# Tuning a nanobody against a nucleotidyltransferase

The target is a nucleotidyltransferase, possibly just one domain of it: MDEIGKIVSGFDYVSAAYVFGSYVHNDDFNDIDAALVISKELNPYTSFKFEMVVARELERRIKPRFEFDVKILNHSPIEFQYEVLKDGEAVFLRDRDHLCKLSLC

The starting binder is a 119-residue nanobody: QVQLVESGGGLVQPGGSLRLSCAASGSIGKILLMGWYRQAPGEQRESVASMDYRGEPEYADSVKGRFTISRDNAKNTVALQMNSLKPEDTAVYYCHAVIRRNYILYEYWGQGTQVTVSS

Predicted complex (target, then binder):
């Protein structure tokens, strides 16, 4: 199992996680971009805090240390959701119905 | 699969030196990190030294100035030069690697090599 996937699986609210951007497409990457699909409705403040909690845990546990940019995909702009689902790669899937929580469903 | 094979452990007197080596083989992809952990009897496994893909070393405070990590990217090997050894350095030393194959991160451990520092 992917180490990123292993760590995010410990958060009960996470239904799916994707990596995208330069990490997926280039050997020369600086940051790791991750997108989460969550199973619980969060307001913008708690969403921001949850994104930071997940990023901090990934940075703490993944060796070597990489900076993670974590975004919740639910209620993100539709163009962003499409880009992540088209060009990103799933590293964790708890629930195959997670797409119905997105605008593209 | 990736295999990590350690060598160079043994018995040495206090103040002596040892050089550990670890070679990675198999479906390696890109090694993001190679390094060494150790575990003494009754203790938790702890990081000793590591080197990431940028060539940046990191050391535990207890070994700084005494241990030197080096890496040969062409041979996918890492070495740990251990000088001024103390009885407190007695432990099983494990090679550790984090690799990326495509977009997947994998973690691998060696079987370990015993280092004993005793009079």
């Amino acid at each position: 199992m992917d180490e990123i996937g292993k760590i995010v699986s410990g958060f009960d609210y996470v239904s799916a996680a994707y990596v995208f951007g330069s990490y997926v497409h280039n050997d020369d990457f600086n940051d790791i971009d991750a997108a989460l699909v969550i199973s619980k409705e969060l307001n913008p403040y708690t969403s921001f805090k949850f994104e930071m909690v997940v990023a901090r845990e990934l940075e703490r546990r993944i060796k070597p240390r990489f900076e993670f940019d974590v975004k919740i995909l639910n209620h993100s702009p539709i163009e962003f959701q499409y880009e992540v689902l088209k060009d990103g790669e799933a590293v964790f899937l708890r629930d195959r119905d997670h797409l119905c929580k997105l605008s593209l469903c | 699969q990736v295999q990590l094979v350690e060598s160079g452990g043994g018995l040495v007197q206090p103040g002596g030196s040892l050089r550990l080596s670890c070679a990675a083989s198999g479906s390696i992809g890109k090694i993001l990190l190679m390094g060494w952990y150790r575990q003494a009897p009754g203790e938790q496994r702890e990081s000793v030294a590591s080197m990431d893909y940028r060539g940046e070393p990191e050391y535990a405070d207890s070994v700084k100035g005494r241990f030197t990590i080096s890496r040969d990217n062409a041979k996918n090997t890492v070495a740990l030069q251990m000088n001024s050894l103390k009885p407190e350095d007695t432990a099983v030393y494990y090679c550790h690697a984090v690799i990326r194959r495509n977009y997947i991160l994998y973690e691998y451990w060696g079987q370990g090599t015993q280092v004993t520092v005793s009079s």

The site includes a loop stretch around target K63, P64 and F66, a second around D27 and F29, the N-terminal residues D2 to I4, and a patch where helical Y23 and V24 meet strand residue E89. Both chains are numbered sequentially, without an antibody numbering scheme.

Nothing here was measured: all structures and binding outcomes are model predictions. Each step mutates the nanobody and compares the result with the parent, meaning the best design up to that point.

## 1. L32F in CDR1

On the matter of L32F, binding is predicted to suffer. The parent's leucine rests against target P64 and F66, while the phenylalanine variant cannot be placed reliably on the target. A rigid ring may be too bulky here, though there is no dependable structure to check that against. L32 stays.

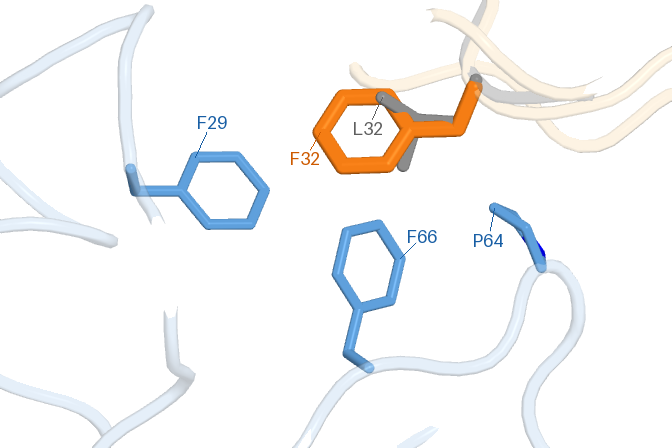
L32F laid onto the parent's pose near target F29, P64 and F66, with the old side chain gray, the new one orange and target residues blue, as in all the close-ups. Dashes in these pictures mark polar contacts in a single prediction; the text counts only contacts that most of the models share.

## 2. Y53F in CDR2, with I104H, L105I and Y106V in CDR3

The variant carrying Y53F, I104H, L105I and Y106V is predicted to bind more tightly than the parent. Without its hydroxyl, the ring at 53 keeps target F66 and adds P64, both nonpolar partners. H104 touches target D2, as isoleucine did, and also reaches V91. I105 preserves the backbone hydrogen bonds to target D2 and E3 and the packing against E3 and I4, but lets go of I62.

Y106 only grazed target E3, and valine makes no lasting contact. Nearby, binder Y103 gains target V24 and loses a hydrogen bond to E89. The credit cannot be divided among the four mutations, and all are carried forward.

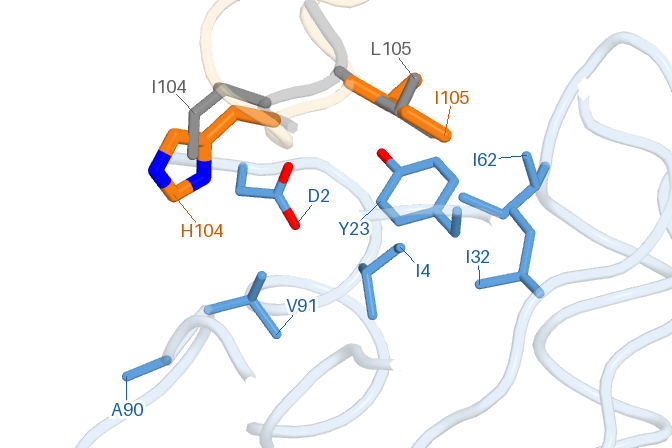
L105I and I104H, with target D2, I4, I62 and V91 among the residues drawn.

## 3. Y103L in CDR3

Basically, Y103L pushes predicted binding upward. Leucine keeps the same backbone hydrogen bond to target Y23 and the same packing against V24 and E89. The contacts don't explain the gain, but they suggest the aromatic ring was dispensable. L103 joins the parent.

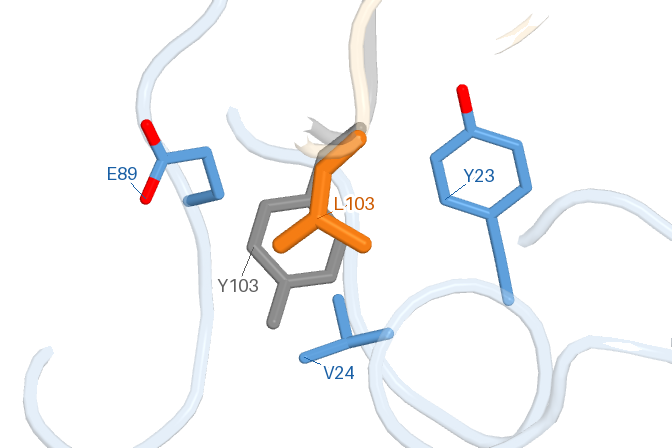
Y103L beside target Y23, V24 and E89.

## 4. R100Y in CDR3

With R100Y, predicted binding suffers. Arginine forms a salt bridge with target D27, hydrogen bonds to the backbone of Y23 and N26, and lies against Y23 and F29. Tyrosine offers only packing, against V24 and F29. In this parent, the ring apparently does not make up for the lost polar contacts, so R100 remains.

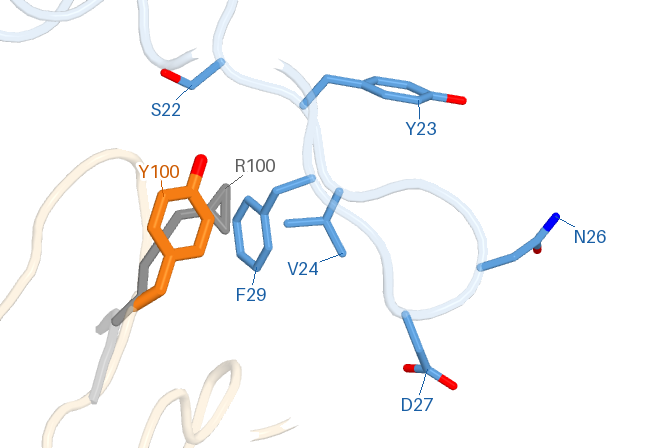
R100Y among target Y23, V24, N26, D27 and F29.

## 5. R100M and L103R in CDR3

R100M with L103R gives a binder likely to be tighter than the parent. Methionine gives up the polar network at 100 and keeps only target F29. Meanwhile, R103 builds a new network: a salt bridge with target D87, hydrogen bonds to the backbone of F20 and G21, and packing against V19 and F20 as well as V24 and E89. The backbone bond from 103 to target Y23 goes.

Arginine suits such a spot because its long stem can pack while its charged tip donates hydrogen bonds. Binder K30 and F53 also pick up target F29, and binder R54 bonds to target N30. Both mutations are kept, and the gain belongs to the pair.

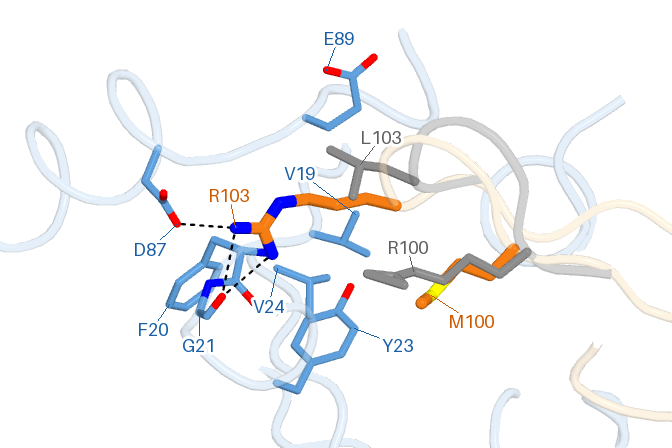
L103R and R100M, with target V19, F20, G21, V24, D87 and E89 among the residues drawn.

## 6. L33I in CDR1 and F53I in CDR2

Basically, L33I plus F53I sends predicted binding sharply downward. In the parent, L33 leans on target K63, and F53 covers F29, P64 and F66. The variant has no trustworthy docked structure. Isoleucine branches close to the backbone and lacks a flat ring, so either mutation could spoil the fit. Both are dropped.

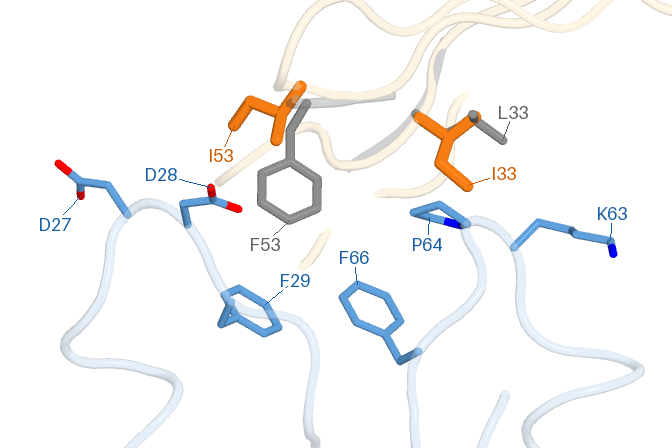
F53I and L33I laid onto the parent's pose near target F29, K63, P64 and F66.

## 7. H104I and I105L in CDR3

As for H104I with I105L, binding is expected to suffer badly. By now the parent's H104 hydrogen bonds to target D2 and E89 and touches V91, while I105 holds the backbone of D2 and E3. The variant's placement is uncertain.

Both mutations restore starting residues, so what worked in one background need not work in another. Isoleucine cannot make histidine's side-chain hydrogen bonds, which is a plausible cause, but I105L could contribute too. The parent stands.

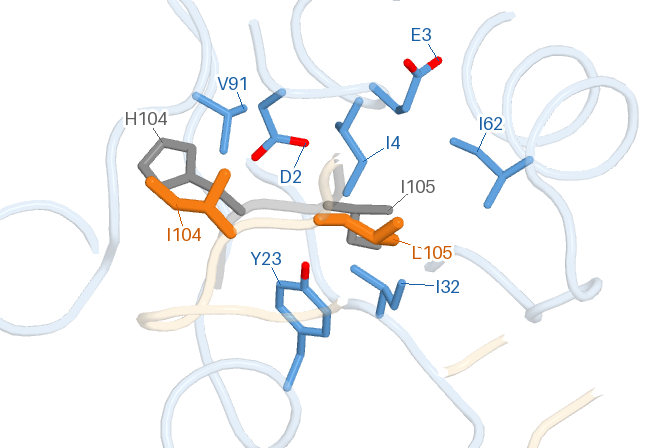
I105L and H104I near target D2, E3, I4 and V91.

## 8. F53V in CDR2

The F53V variant is predicted to bind far more weakly than the parent. Phenylalanine spans target F29, P64 and F66, whereas valine keeps no steady hold on anything. Being hydrophobic is apparently not enough, and the side chain probably needs the reach and breadth of a ring. F53 stays.

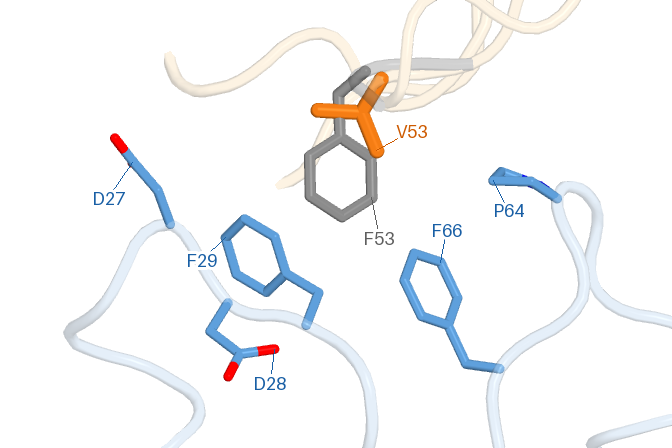
F53V facing target F29, P64 and F66.

## 9. F53Y in CDR2

Basically, F53Y nudges nothing in the right direction: predicted binding goes down. Tyrosine retains target F29, P64 and F66 and adds packing and a hydrogen bond with D28. Binder L32 gains target F29, but binder R54 loses its bond to target N30.

That lost bond, or the cost of stripping water from the hydroxyl, may outweigh the additions. An extra hydrogen bond does not guarantee a gain, and phenylalanine is retained.

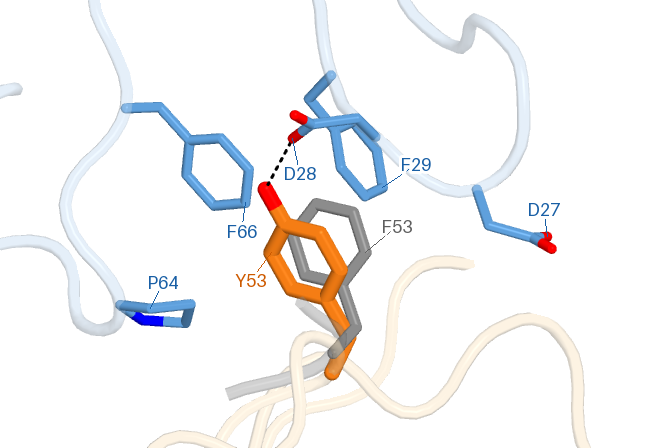
F53Y near target D28, F29, P64 and F66.

## 10. K30M in CDR1 and R103I in CDR3

When it comes to K30M with R103I, predicted binding suffers heavily. The parent's K30 hydrogen bonds to the backbone of target D27 and touches F29, and R103 ties into F20, G21 and D87. No convincing complex emerges for the variant. Each mutation removes a positive, hydrogen-bonding tip from an acidic site, so either could be responsible. Neither is kept.

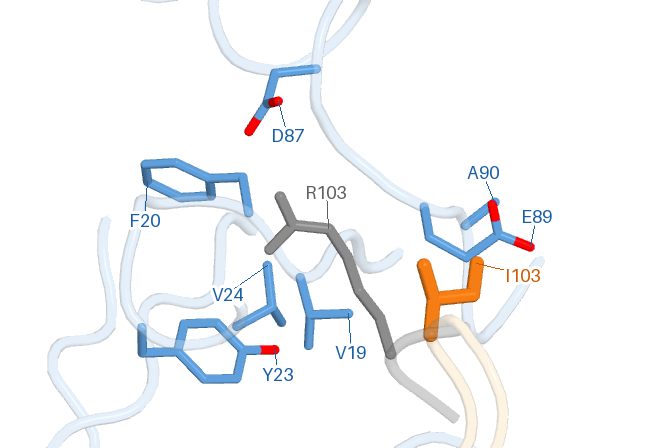
R103I laid onto the parent's pose near target V19, F20, V24, D87 and E89.

## 11. L32I in CDR1

L32I yields a binder that is likely much looser than the parent. Isoleucine touches target P64 and F66 just as leucine does, so the changes lie elsewhere. Binder K30, F53 and M100 all lose target F29. M100 moves to target Y23 and F66, and R103 adds a bond to the backbone of D87.

My reading is that leucine's exact shape helps keep the surrounding loops gathered on F29, which would also fit the result with phenylalanine. L32 is retained.

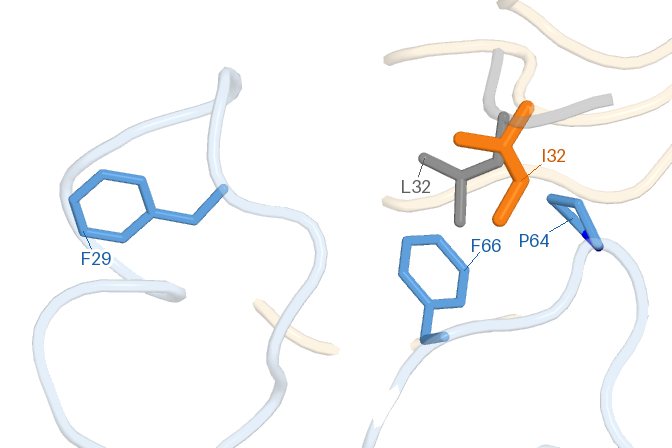
L32I beside target F29, P64 and F66.

## 12. V98I and R103F in CDR3

Basically, V98I with R103F drives predicted binding a long way down. I98 settles against target K63, which valine only brushed. F103 packs against target V19, F20, Y23 and E89, but loses V24, the D87 salt bridge and the backbone bonds to F20 and G21. Binder E107 also leaves target E3.

The missing polar contacts at 103 are the natural suspect, although V98I is not tested alone. Both mutations are discarded.

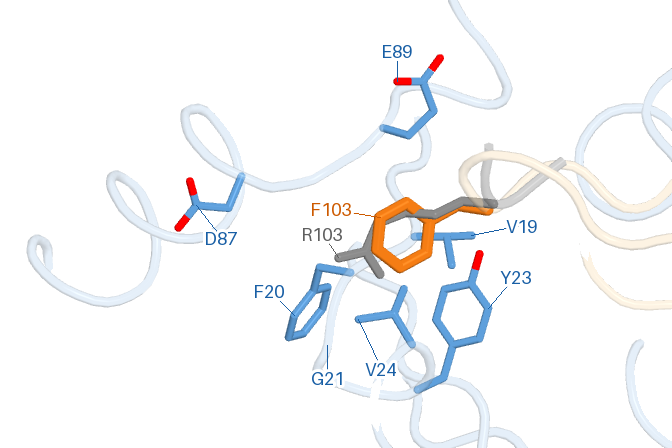
R103F among target V19, F20, G21, Y23, D87 and E89.

## 13. D52W and F53R in CDR2

On the matter of D52W and F53R, the model expects binding to suffer greatly. The parent's D52 sits against target P64, with F53 across F29, P64 and F66. The variant finds no reliable position. Tryptophan may crowd the proline, and arginine brings charge to a nonpolar patch, but these effects cannot be separated. The parent is unchanged.

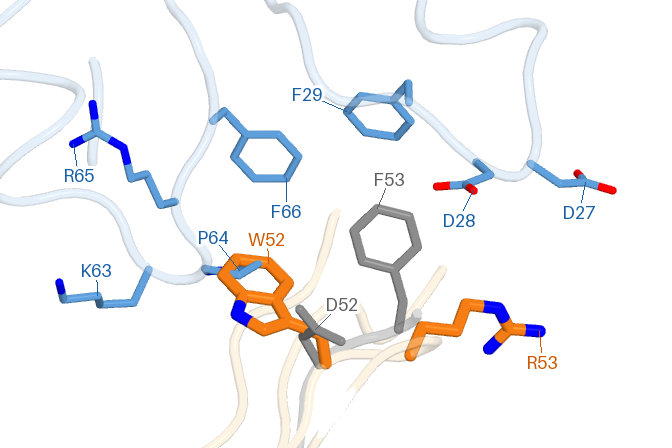
D52W and F53R laid onto the parent's pose near target F29, K63, P64 and F66.

## 14. M100V in CDR3

The M100V variant is expected to be far looser than the parent. Methionine reaches target F29, while valine only skims Y23. Binder K30 and F53 lose F29 as well, and R103 loses target V19 while gaining a backbone bond to Y23.

Valine is probably too short to support the cluster around F29. Reaching F29 is not the whole story, since tyrosine did so in step 4, but long, flexible side chains seem to suit this position. M100 stays.

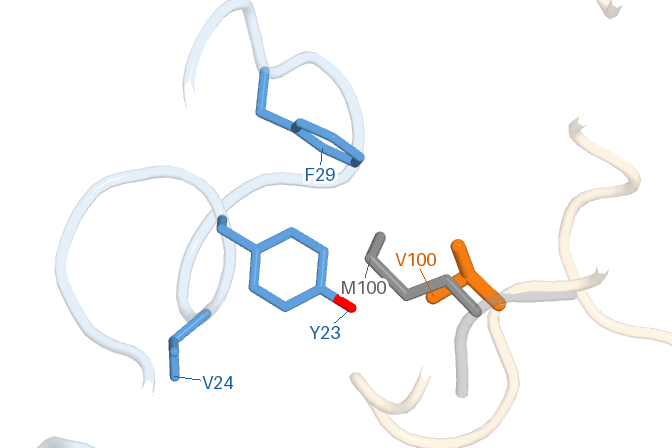
M100V near target Y23, V24 and F29.

## 15. L32I in CDR1, F53S and R54Q in CDR2, and E107S in CDR3

Basically, combining L32I, F53S, R54Q and E107S pushes predicted binding steeply downward. I32 still meets target P64 and F66, but S53 has no stable partner. Q54 gives up arginine's hydrogen bonds to target N30 and the F29 backbone, and just grazes N26. S107 replaces a like-charge pairing with target E3 by a hydrogen bond, which looks favorable locally.

Binder M100 and I105 gain target F66, and R103 swaps its backbone partner F20 for D87. Binder K30 loses target F29, and binder D52 loses P64. Steps 8 and 11 make positions 53 and 32 likely culprits, and any benefit from S107 is hidden. None of the four is kept.

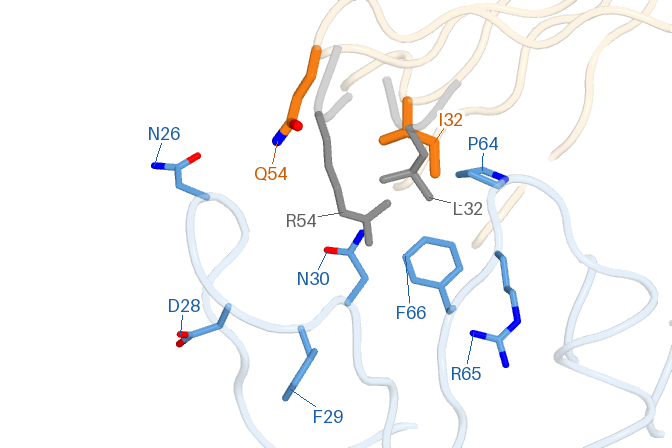
R54Q and L32I, with target N26, F29, N30, P64 and F66 among the residues drawn.

## 16. D52N in CDR2

With D52N, predicted binding suffers severely. Aspartate packs against target P64, while the similarly sized asparagine hardly touches it. Binder F53 loses target F29, and even CDR3 is affected: R103 loses its bond to the backbone of target F20, and H104 its bond to D2.

The direct contact hardly explains so large an effect. Perhaps the carboxylate helps set the shape of CDR2, and with it the whole approach to the target. D52 remains.

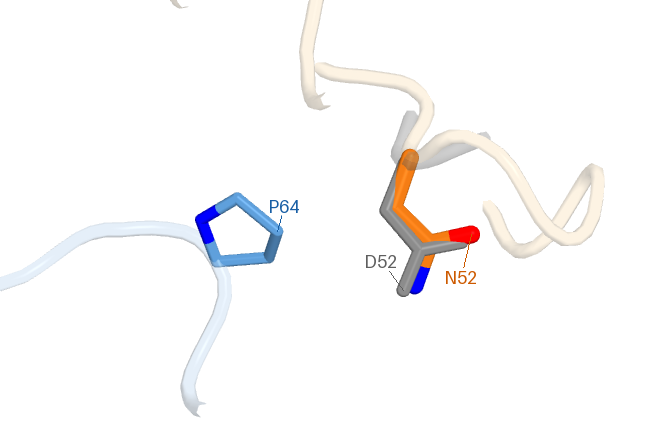
D52N next to target P64.

## 17. L32I and L33F in CDR1, with I105F and E107L in CDR3

The variant with L32I, L33F, I105F and E107L is predicted to be much weaker than the parent. In the parent, L32 and L33 cover target K63, P64 and F66, I105 holds D2 to I4, and E107 lies against E3. The variant cannot be docked with confidence. L32I was already costly alone, and two new rings may add crowding, but their effects and that of E107L remain unresolved. All four are dropped.

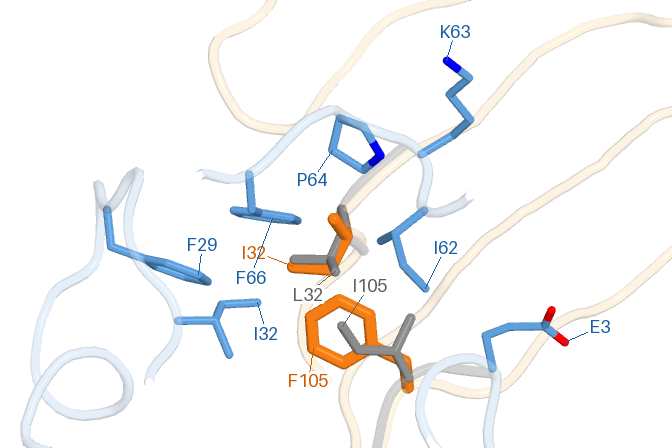
I105F and L32I laid onto the parent's pose near target E3, I62, K63, P64 and F66.

## The best design

The best design comes from step 5 and differs from the start by Y53F, R100M, Y103R, I104H, L105I and Y106V. It is predicted to bind far better than the starting nanobody, with moderate confidence in the modelled interface.

Its sequence is: QVQLVESGGGLVQPGGSLRLSCAASGSIGKILLMGWYRQAPGEQRESVASMDFRGEPEYADSVKGRFTISRDNAKNTVALQMNSLKPEDTAVYYCHAVIMRNRHIVEYWGQGTQVTVSS

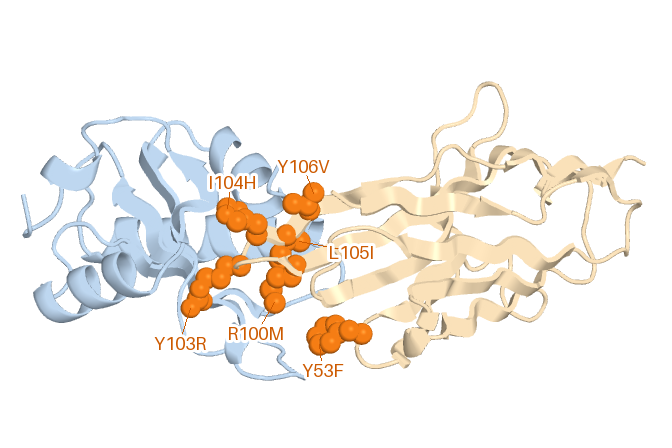
The whole final complex, with the target pale blue, the binder pale orange and side chains that differ from the start shown as orange spheres.

## What this target wants from a binder

Around target F29, P64 and F66, the predictions favor closely fitted nonpolar packing: leucine at binder position 32, phenylalanine at 53 and a long, flexible methionine at 100. Binder D52 is preferred even over asparagine. Binder K30 and R54 add hydrogen bonds along the target's D27 to N30 loop, and L33 covers K63, though none of these three was changed alone.

On the acidic side, the predictions favor arginine at binder position 103, reaching target D87 and the backbone of F20 and G21. Beside it, H104 bridges target D2 and E89, and I105 pairs its backbone with the target's N-terminus. The support for these three comes from combined mutations.

The models disfavor valine at 53 or 100, a hydroxyl on the ring at 53, and isoleucine or phenylalanine at 32. Variants that put a nonpolar residue in place of R103 or H104 also fare poorly. Above all, be wary of conservative-looking swaps that pull the binder off target F29, a loss that repeatedly accompanies large drops in predicted binding.